The target is the HTH regulatory protein GntR from Bifidobacterium.

Target sequence: MKFSVSDDSDKPKYEQLKTQIRSAVYSGELTEGQALPSLRRLAAELGVSVLTVARAYDELADEGIVRNEQGRGTFVALRSGEVLRRRLLTKTRENLEEACAAAQRADISMQELEQMLAEIYADIEQQRLG

Starting nanobody, numbered sequentially along the chain: EVQLVESGGGVVQPGGSLRLSCAASGSGFRLSLVLWYRQAAGIERELIATILSGGITEYVDSVKGRFTISRDNSENTMYLQMNSLRAEDTGLYYCAALVLVDGEKRLYWGQGTLVTVSS

Modelled complex:
Amino acid sequence: MKFSVSDDSDKPKYEQLKTQIRSAVYSGELTEGQALPSLRRLAAELGVSVLTVARAYDELADEGIVRNEQGRGTFVALRSGEVLRRRLLTKTRENLEEACAAAQRADISMQELEQMLAEIYADIEQQRLG
Amino acid sequence: EVQLVESGGGVVQPGGSLRLSCAASGSGFRLSLVLWYRQAAGIERELIATILSGGITEYVDSVKGRFTISRDNSENTMYLQMNSLRAEDTGLYYCAALVLVDGEKRLYWGQGTLVTVSS
Repeated sequence: MKFSVSDDSDKPKYEQLKTQIRSAVYSGELTEGQALPSLRRLAAELGVSVLTVARAYDELADEGIVRNEQGRGTFVALRSGEVLRRRLLTKTRENLEEACAAAQRADISMQELEQMLAEIYADIEQQRLG
Repeated sequence: EVQLVESGGGVVQPGGSLRLSCAASGSGFRLSLVLWYRQAAGIERELIATILSGGITEYVDSVKGRFTISRDNSENTMYLQMNSLRAEDTGLYYCAALVLVDGEKRLYWGQGTLVTVSS
């Protein structure tokens, strides 16, 4: 697998790296139990500081995506059964972001948006039962 | 506010040992990632040791086998054990830590402690 970071991005390099590793886990390119490169090796390969990689790994461990194990290194920890749930949660958040942005441009109030959400969720659930 | 304070620096002969400490103080924080840097006169800071919350350590080659980074999470204190010191280890030693405060991680730096290795 190949990772890259860019000086041209709005996002910090550690965030760019986190996003790529998370995506590789969600896509199945990296699977549960698979080892990630050491801090120094990845830092050298990417031309970034060891701090950048260390921060990315540390934050991914807090998210439960990887596990840092003394004497062994860093490994993918996200169980395969959790992968689908995490992908759907991410998709749900992205869709809500887009909906909120559109609602604000149309001067739809939070209360109106909440009502829309309730109606849409109920309609989808009714279709599922039918 | 979180503060990092180094101590344990001093003058030591070649072949000697020193133990540096870095105490984190403040309220409402959790230490995450810990690092030690050193800076010789006229040179940029060099990362020399890192320890992640899971205990993984990394060292620069020039100190590997001689220095040991550790942490005591119950005391919010980080250590650097320096053995077999050489003249080239002389410099200002800084601790740094990624610290969780109010749901956000930020990098904090200590002010440094001086280590001089000379006869």

The structures and binding changes described here are a computational model's predictions, not experimental observations.

## Step 1: S32A

Swapping S32 in the binder's CDR1 for alanine gave a predicted loss against the starting design, our initial template. The serine had hydrogen-bonded to target D58, and alanine lacks the hydroxyl to do so. That is a likely cause, though the variant could not be placed reliably on the target.

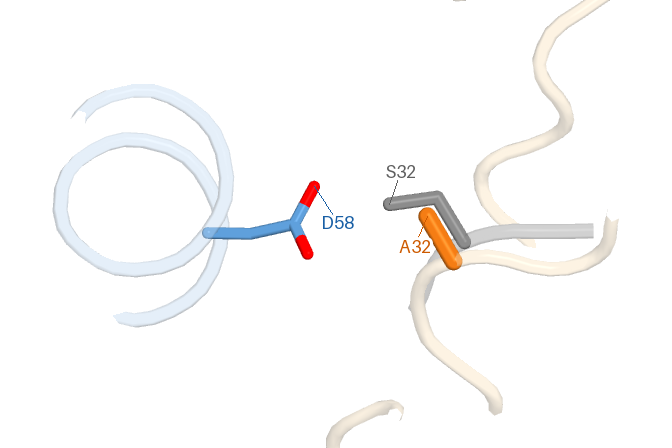
S32A beside target D58, with the old side chain in gray, the new one in orange and the target in blue. Throughout, dashed lines are the polar contacts of just the one model drawn; the discussion ignores those that don't recur across predictions.

## Step 2: S32F

With phenylalanine at the same position, predicted binding was again reduced. No trustworthy complex emerged, but the ring cannot replace the hydrogen bond to target D58, and it may be too bulky for the site.

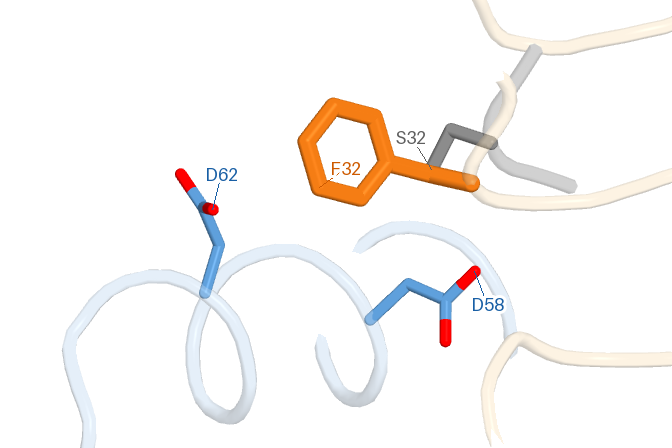
S32F with target D58 and D62.

## Step 3: S32E

The S32E swap also brought a predicted loss, and the binding geometry was uncertain. Glutamate would put a negative charge where serine had donated a hydrogen bond to the acidic target D58, so polarity alone seems insufficient here.

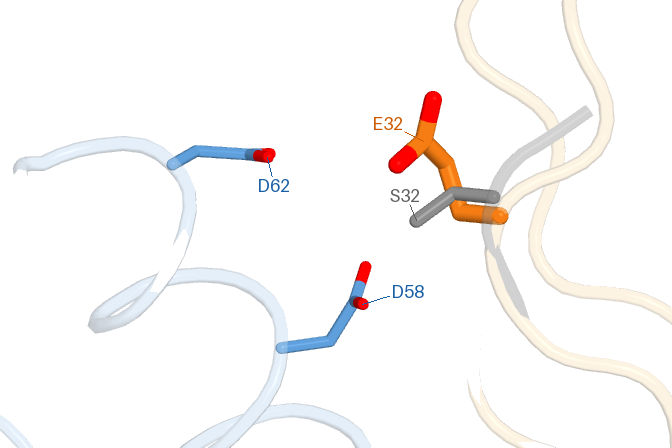
S32E with target D58 and D62.

## Step 4: L35W and E58V

Pairing L35W in CDR1 with E58V in CDR2 reduced predicted binding. In the template, binder L35 rested against target L51, and binder E58 against target L39 and R40. Tryptophan may have crowded the first site, while valine removed an acid next to an arginine. With two swaps and no dependable structure, neither could be singled out.

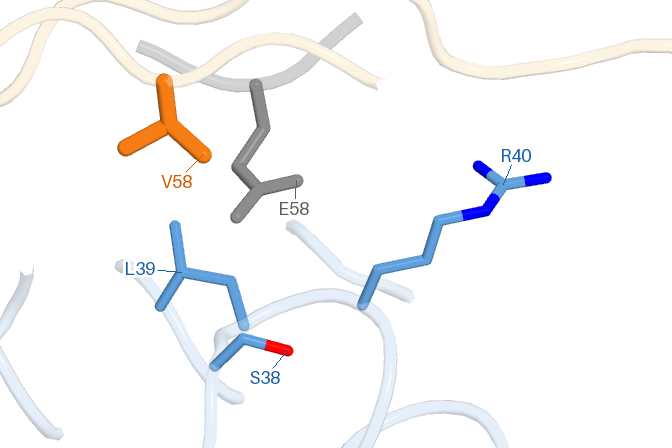
E58V with target S38, L39 and R40.

## Step 5: K105S

K105S, in CDR3, came out as a predicted loss. The lysine had formed salt bridges with target D58 and D62, lain against E59 and made a backbone hydrogen bond to R55. The variant's placement was unresolved, but a short, neutral serine presumably serves this acidic stretch of helix poorly.

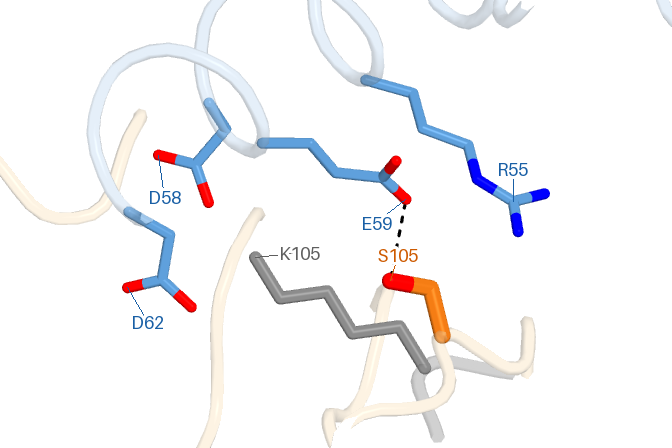
K105S with target R55, D58, E59 and D62.

## Step 6: T50W

Predicted binding was reduced by T50W in CDR2. The threonine had only grazed target L39 and V50. A light contact need not mean there is room to fill, and the large indole may not have fitted, although the model gave no firm arrangement to check.

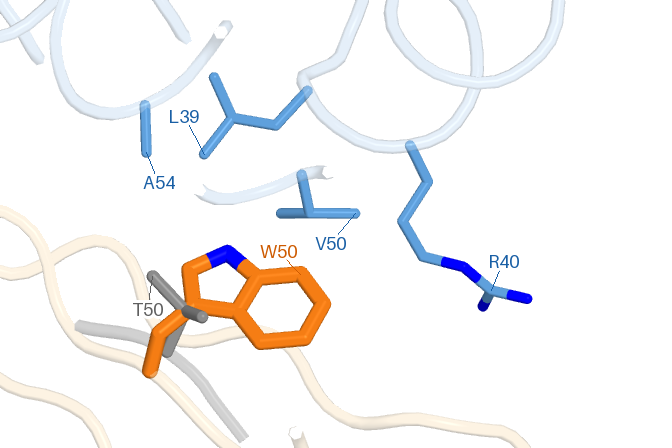
T50W with target L39, R40, V50 and A54.

## Step 7: L52V

Shortening L52 in CDR2 to valine led to a predicted loss. Leucine had leaned on target N68, whereas valine's contacts could not be assigned. Valine is also hydrophobic but branches closer to the backbone, which suggests that reach and shape matter here.

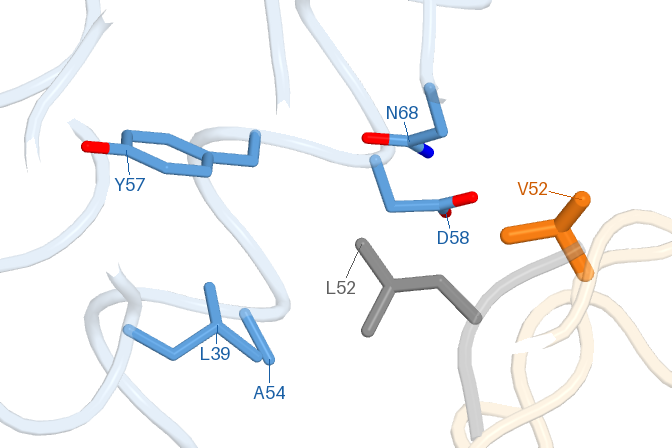
L52V with target L39, A54, Y57, D58 and N68.

## Step 8: L33I and K105S

This step combined L33I in CDR1 with K105S, and predicted binding was reduced. Binder L33 had touched target A54, and the new complex was too uncertain to read. Removing the lysine and its salt bridges had already been unfavorable alone, so the result said little about the isoleucine.

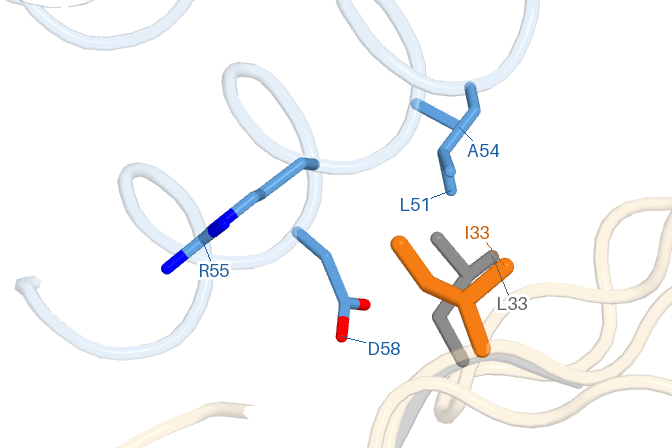
L33I with target L51, A54, R55 and D58.

## Step 9: K105N

Asparagine in place of binder K105 produced a predicted loss, with no well-defined binding mode. An amide can form hydrogen bonds, but not lysine's salt bridges to target D58 and D62. Together with the serine result, this pointed to a need for charge, length or both.

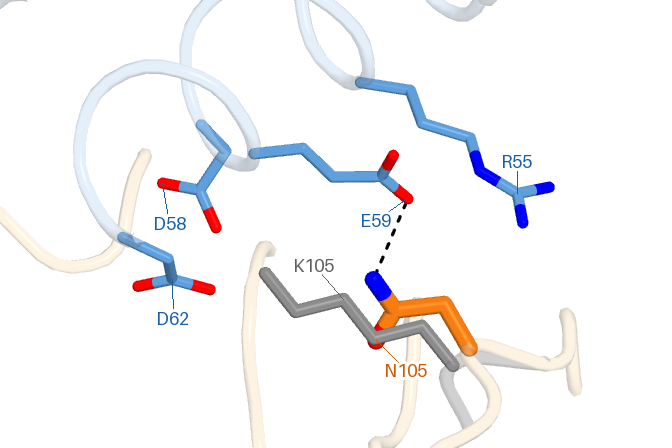
K105N with target R55, D58, E59 and D62.

## Step 10: G54E

G54E in CDR2 left predicted binding about the same, and the template was kept. Glycine had made a main-chain hydrogen bond to the backbone of target Q70. Glutamate instead lay against target N68 and hydrogen-bonded to it, but its charge came close to target D58, and binder S53 lost its hydrogen bond to that aspartate. The benefits and costs may have roughly cancelled.

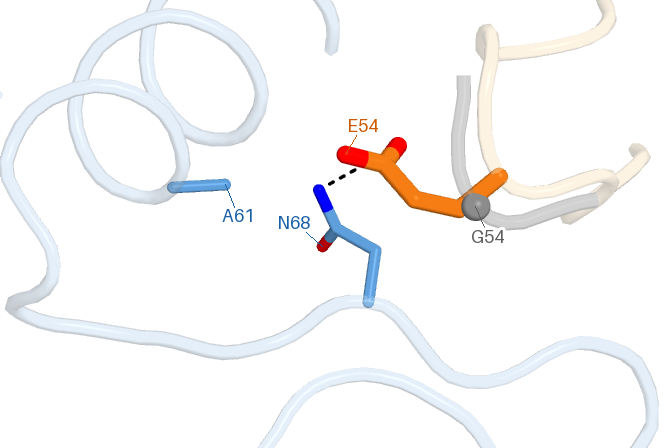
G54E with target A61 and N68.

## Step 11: S32Y

Back in CDR1, S32Y resulted in a predicted loss and no credible complex. Tyrosine has a hydroxyl, but carries it far from where serine's met target D58. All four replacements were consistent with a site that prefers a small hydrogen-bond donor.

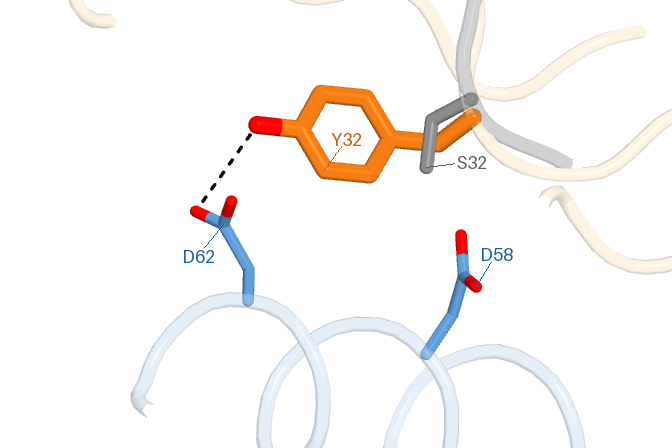
S32Y with target D58 and D62.

## Step 12: L52D

Predicted binding was reduced when binder L52 became aspartate. The model did not settle on an orientation, but the swap probably gave up leucine's packing against target N68 while bringing a negative charge near target D58.

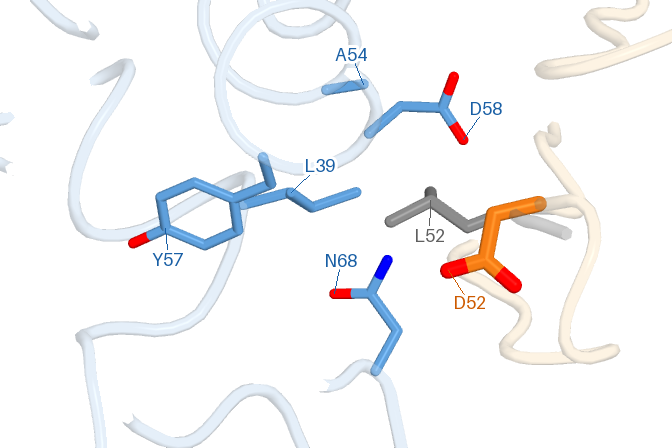
L52D laid onto the template's pose, with target L39, A54, Y57, D58 and N68.

## Step 13: S53R

With S53R in CDR2, predicted binding was essentially unchanged, and the swap was not carried forward. Serine's hydrogen bond to target D58 gave way to salt bridges with target D58 and D62. The contacts alone do not explain the lack of benefit. Perhaps the cost of desolvating and ordering a flexible arginine offset the attraction.

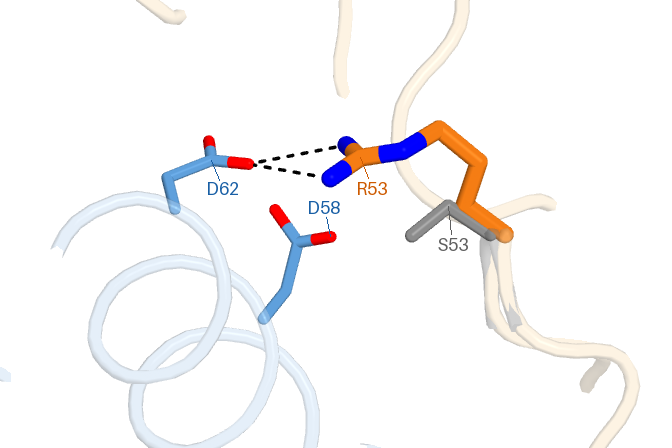
S53R with target D58 and D62.

## Step 14: G54P and L107I

G54P in CDR2 and L107I in CDR3 together gave a predicted loss. Binder G54 had bonded backbone to backbone with target Q70, while binder L107 only brushed target L51. Since glutamate was tolerated at position 54, proline's rigid backbone and missing amide hydrogen are plausible causes. However, the structure was unreliable, and L107I may have contributed.

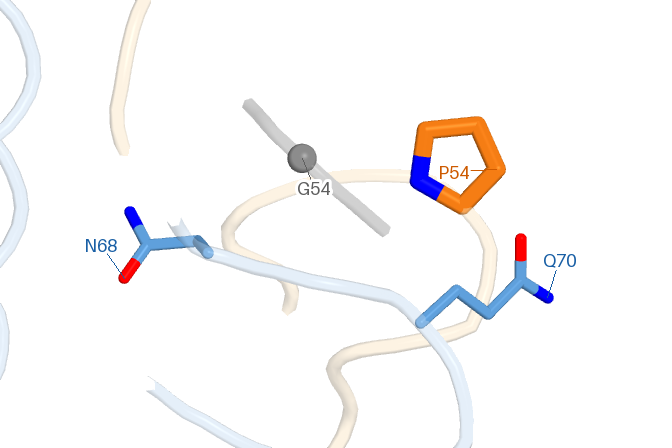
G54P laid onto the template's pose, with target N68 and Q70.

## Step 15: I56L

I56L in CDR2 produced a large predicted gain and became the new template. Isoleucine had contacted N68, E69, G73 and T74 on the target's strands, and leucine kept all but T74. Nearby, binder L52 now reached target D58, and binder S53 added a backbone hydrogen bond to it. Binder K105 lost its salt bridge to that aspartate and its backbone hydrogen bond to target R55.

Leucine's own contacts do not account for the gain. Moving the side-chain branch away from the backbone may have let CDR2 seat better as a whole.

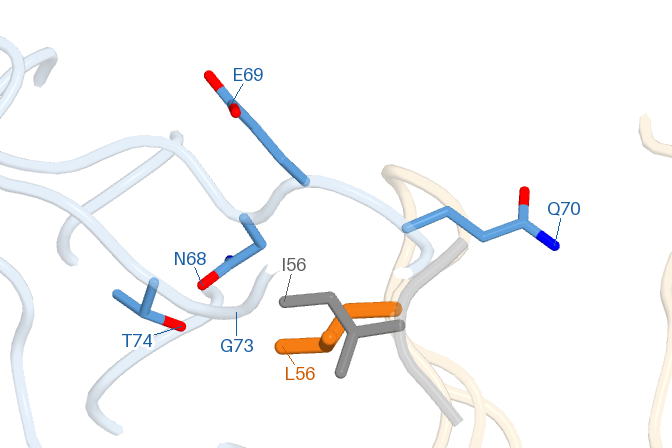
I56L with target N68, E69, Q70, G73 and T74.

## Step 16: L52Y

On the template carrying I56L, the L52Y swap caused a large predicted loss. Leucine had fitted against target D58 and N68, and the tyrosine variant found no convincing placement. With smaller, charged and aromatic replacements all faring worse, this site appeared to favor an aliphatic side chain of leucine's size.

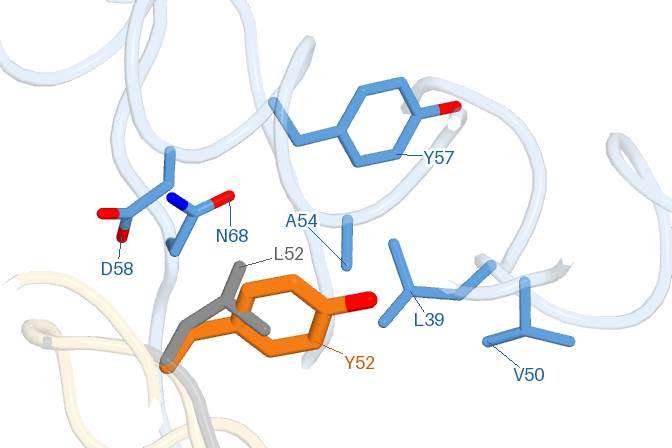
L52Y laid onto the template's pose, with target L39, V50, A54, Y57, D58 and N68.

## Step 17: G55N

Predicted binding improved with G55N in CDR2, which joined I56L in the template. Glycine had scarcely reached Q70 in the target's loop, whereas asparagine laid a side chain against it. Binder G54 picked up a backbone hydrogen bond with Q70, as seen in the starting design, and binder S53 gained a hydrogen bond to target N68. Binder L52 traded its contact with target D58 for one with L39. The asparagine may therefore have helped both directly and by positioning its neighbors.

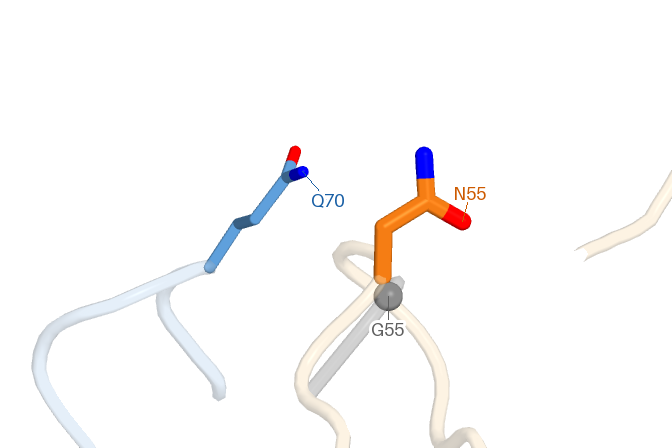
G55N with target Q70.

## Step 18: L33I and E58D

Combining L33I in CDR1 with E58D in CDR2 yielded a predicted gain, and both swaps were kept. In the template, binder L33 lay against target A54, R55 and D58, and isoleucine extended that patch to L51. Binder E58 had contacted target L39 and R40 and hydrogen-bonded to the R40 backbone. The shorter aspartate kept the packing and replaced that bond with a salt bridge to R40.

Elsewhere, binder K105 exchanged a backbone hydrogen bond to target R55, evidently re-formed in this template, for packing against it, and gained a salt bridge to target E59. Binder L107 closed onto target L51, while binder L56 left target E69. Better coverage of the helix and the new charge pairs could each have helped, so neither swap can take sole credit. The result did suggest that K105S drove the predicted loss in step 8, although the template differed.

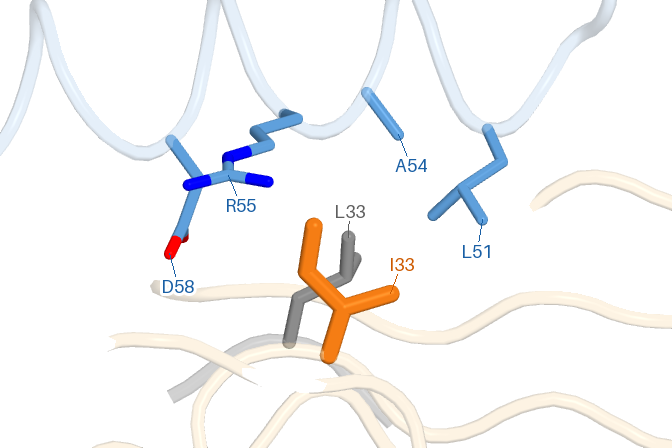
L33I with target L51, A54, R55 and D58.

## The best design and what the target favors

The best design carried L33I, G55N, I56L and E58D. Its predicted binding was greatly improved over the start, and its interface was modelled with confidence.

Final sequence: EVQLVESGGGVVQPGGSLRLSCAASGSGFRLSIVLWYRQAAGIERELIATILSGNLTDYVDSVKGRFTISRDNSENTMYLQMNSLRAEDTGLYYCAALVLVDGEKRLYWGQGTLVTVSS

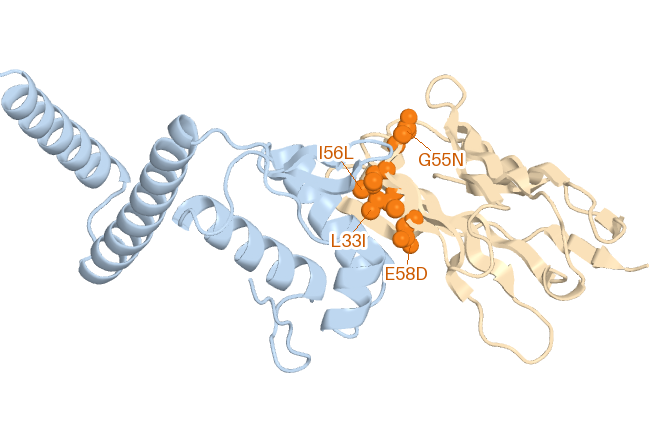
The whole final complex, with the target in pale blue, the binder in pale orange and the side chains that differ from the start as orange spheres.

The predictions favor a closely fitted CDR2. That means leucine at binder position 52 against target L39, A54 and N68, leucine at 56 against target N68 and G73, and asparagine at 55 against target Q70. An acid at binder position 58, aspartate in the best design, suits target R40, which also takes a backbone hydrogen bond from binder Y59.

Along the target helix, the aliphatic binder residues I33, L35, L47, L98 and L107 cover V50, L51, A54 and R55. The helix's acidic residues favor donors and positive charges: binder S32 and S53 meet target D58, binder R30 meets D62, and binder K105 meets E59. Binder positions 53 and 54 tolerated arginine and glutamate respectively, without predicted benefit.

The predictions argue against replacing the binder's small donor at 32, changing the size or polarity of its L52, putting a short neutral residue at 105, or placing tryptophan at 50. The pairs L35W with E58V and G54P with L107I were also unfavorable. Every variant that introduced an aromatic ring showed a predicted loss, while the predicted gains came from modest changes in side-chain length and branching.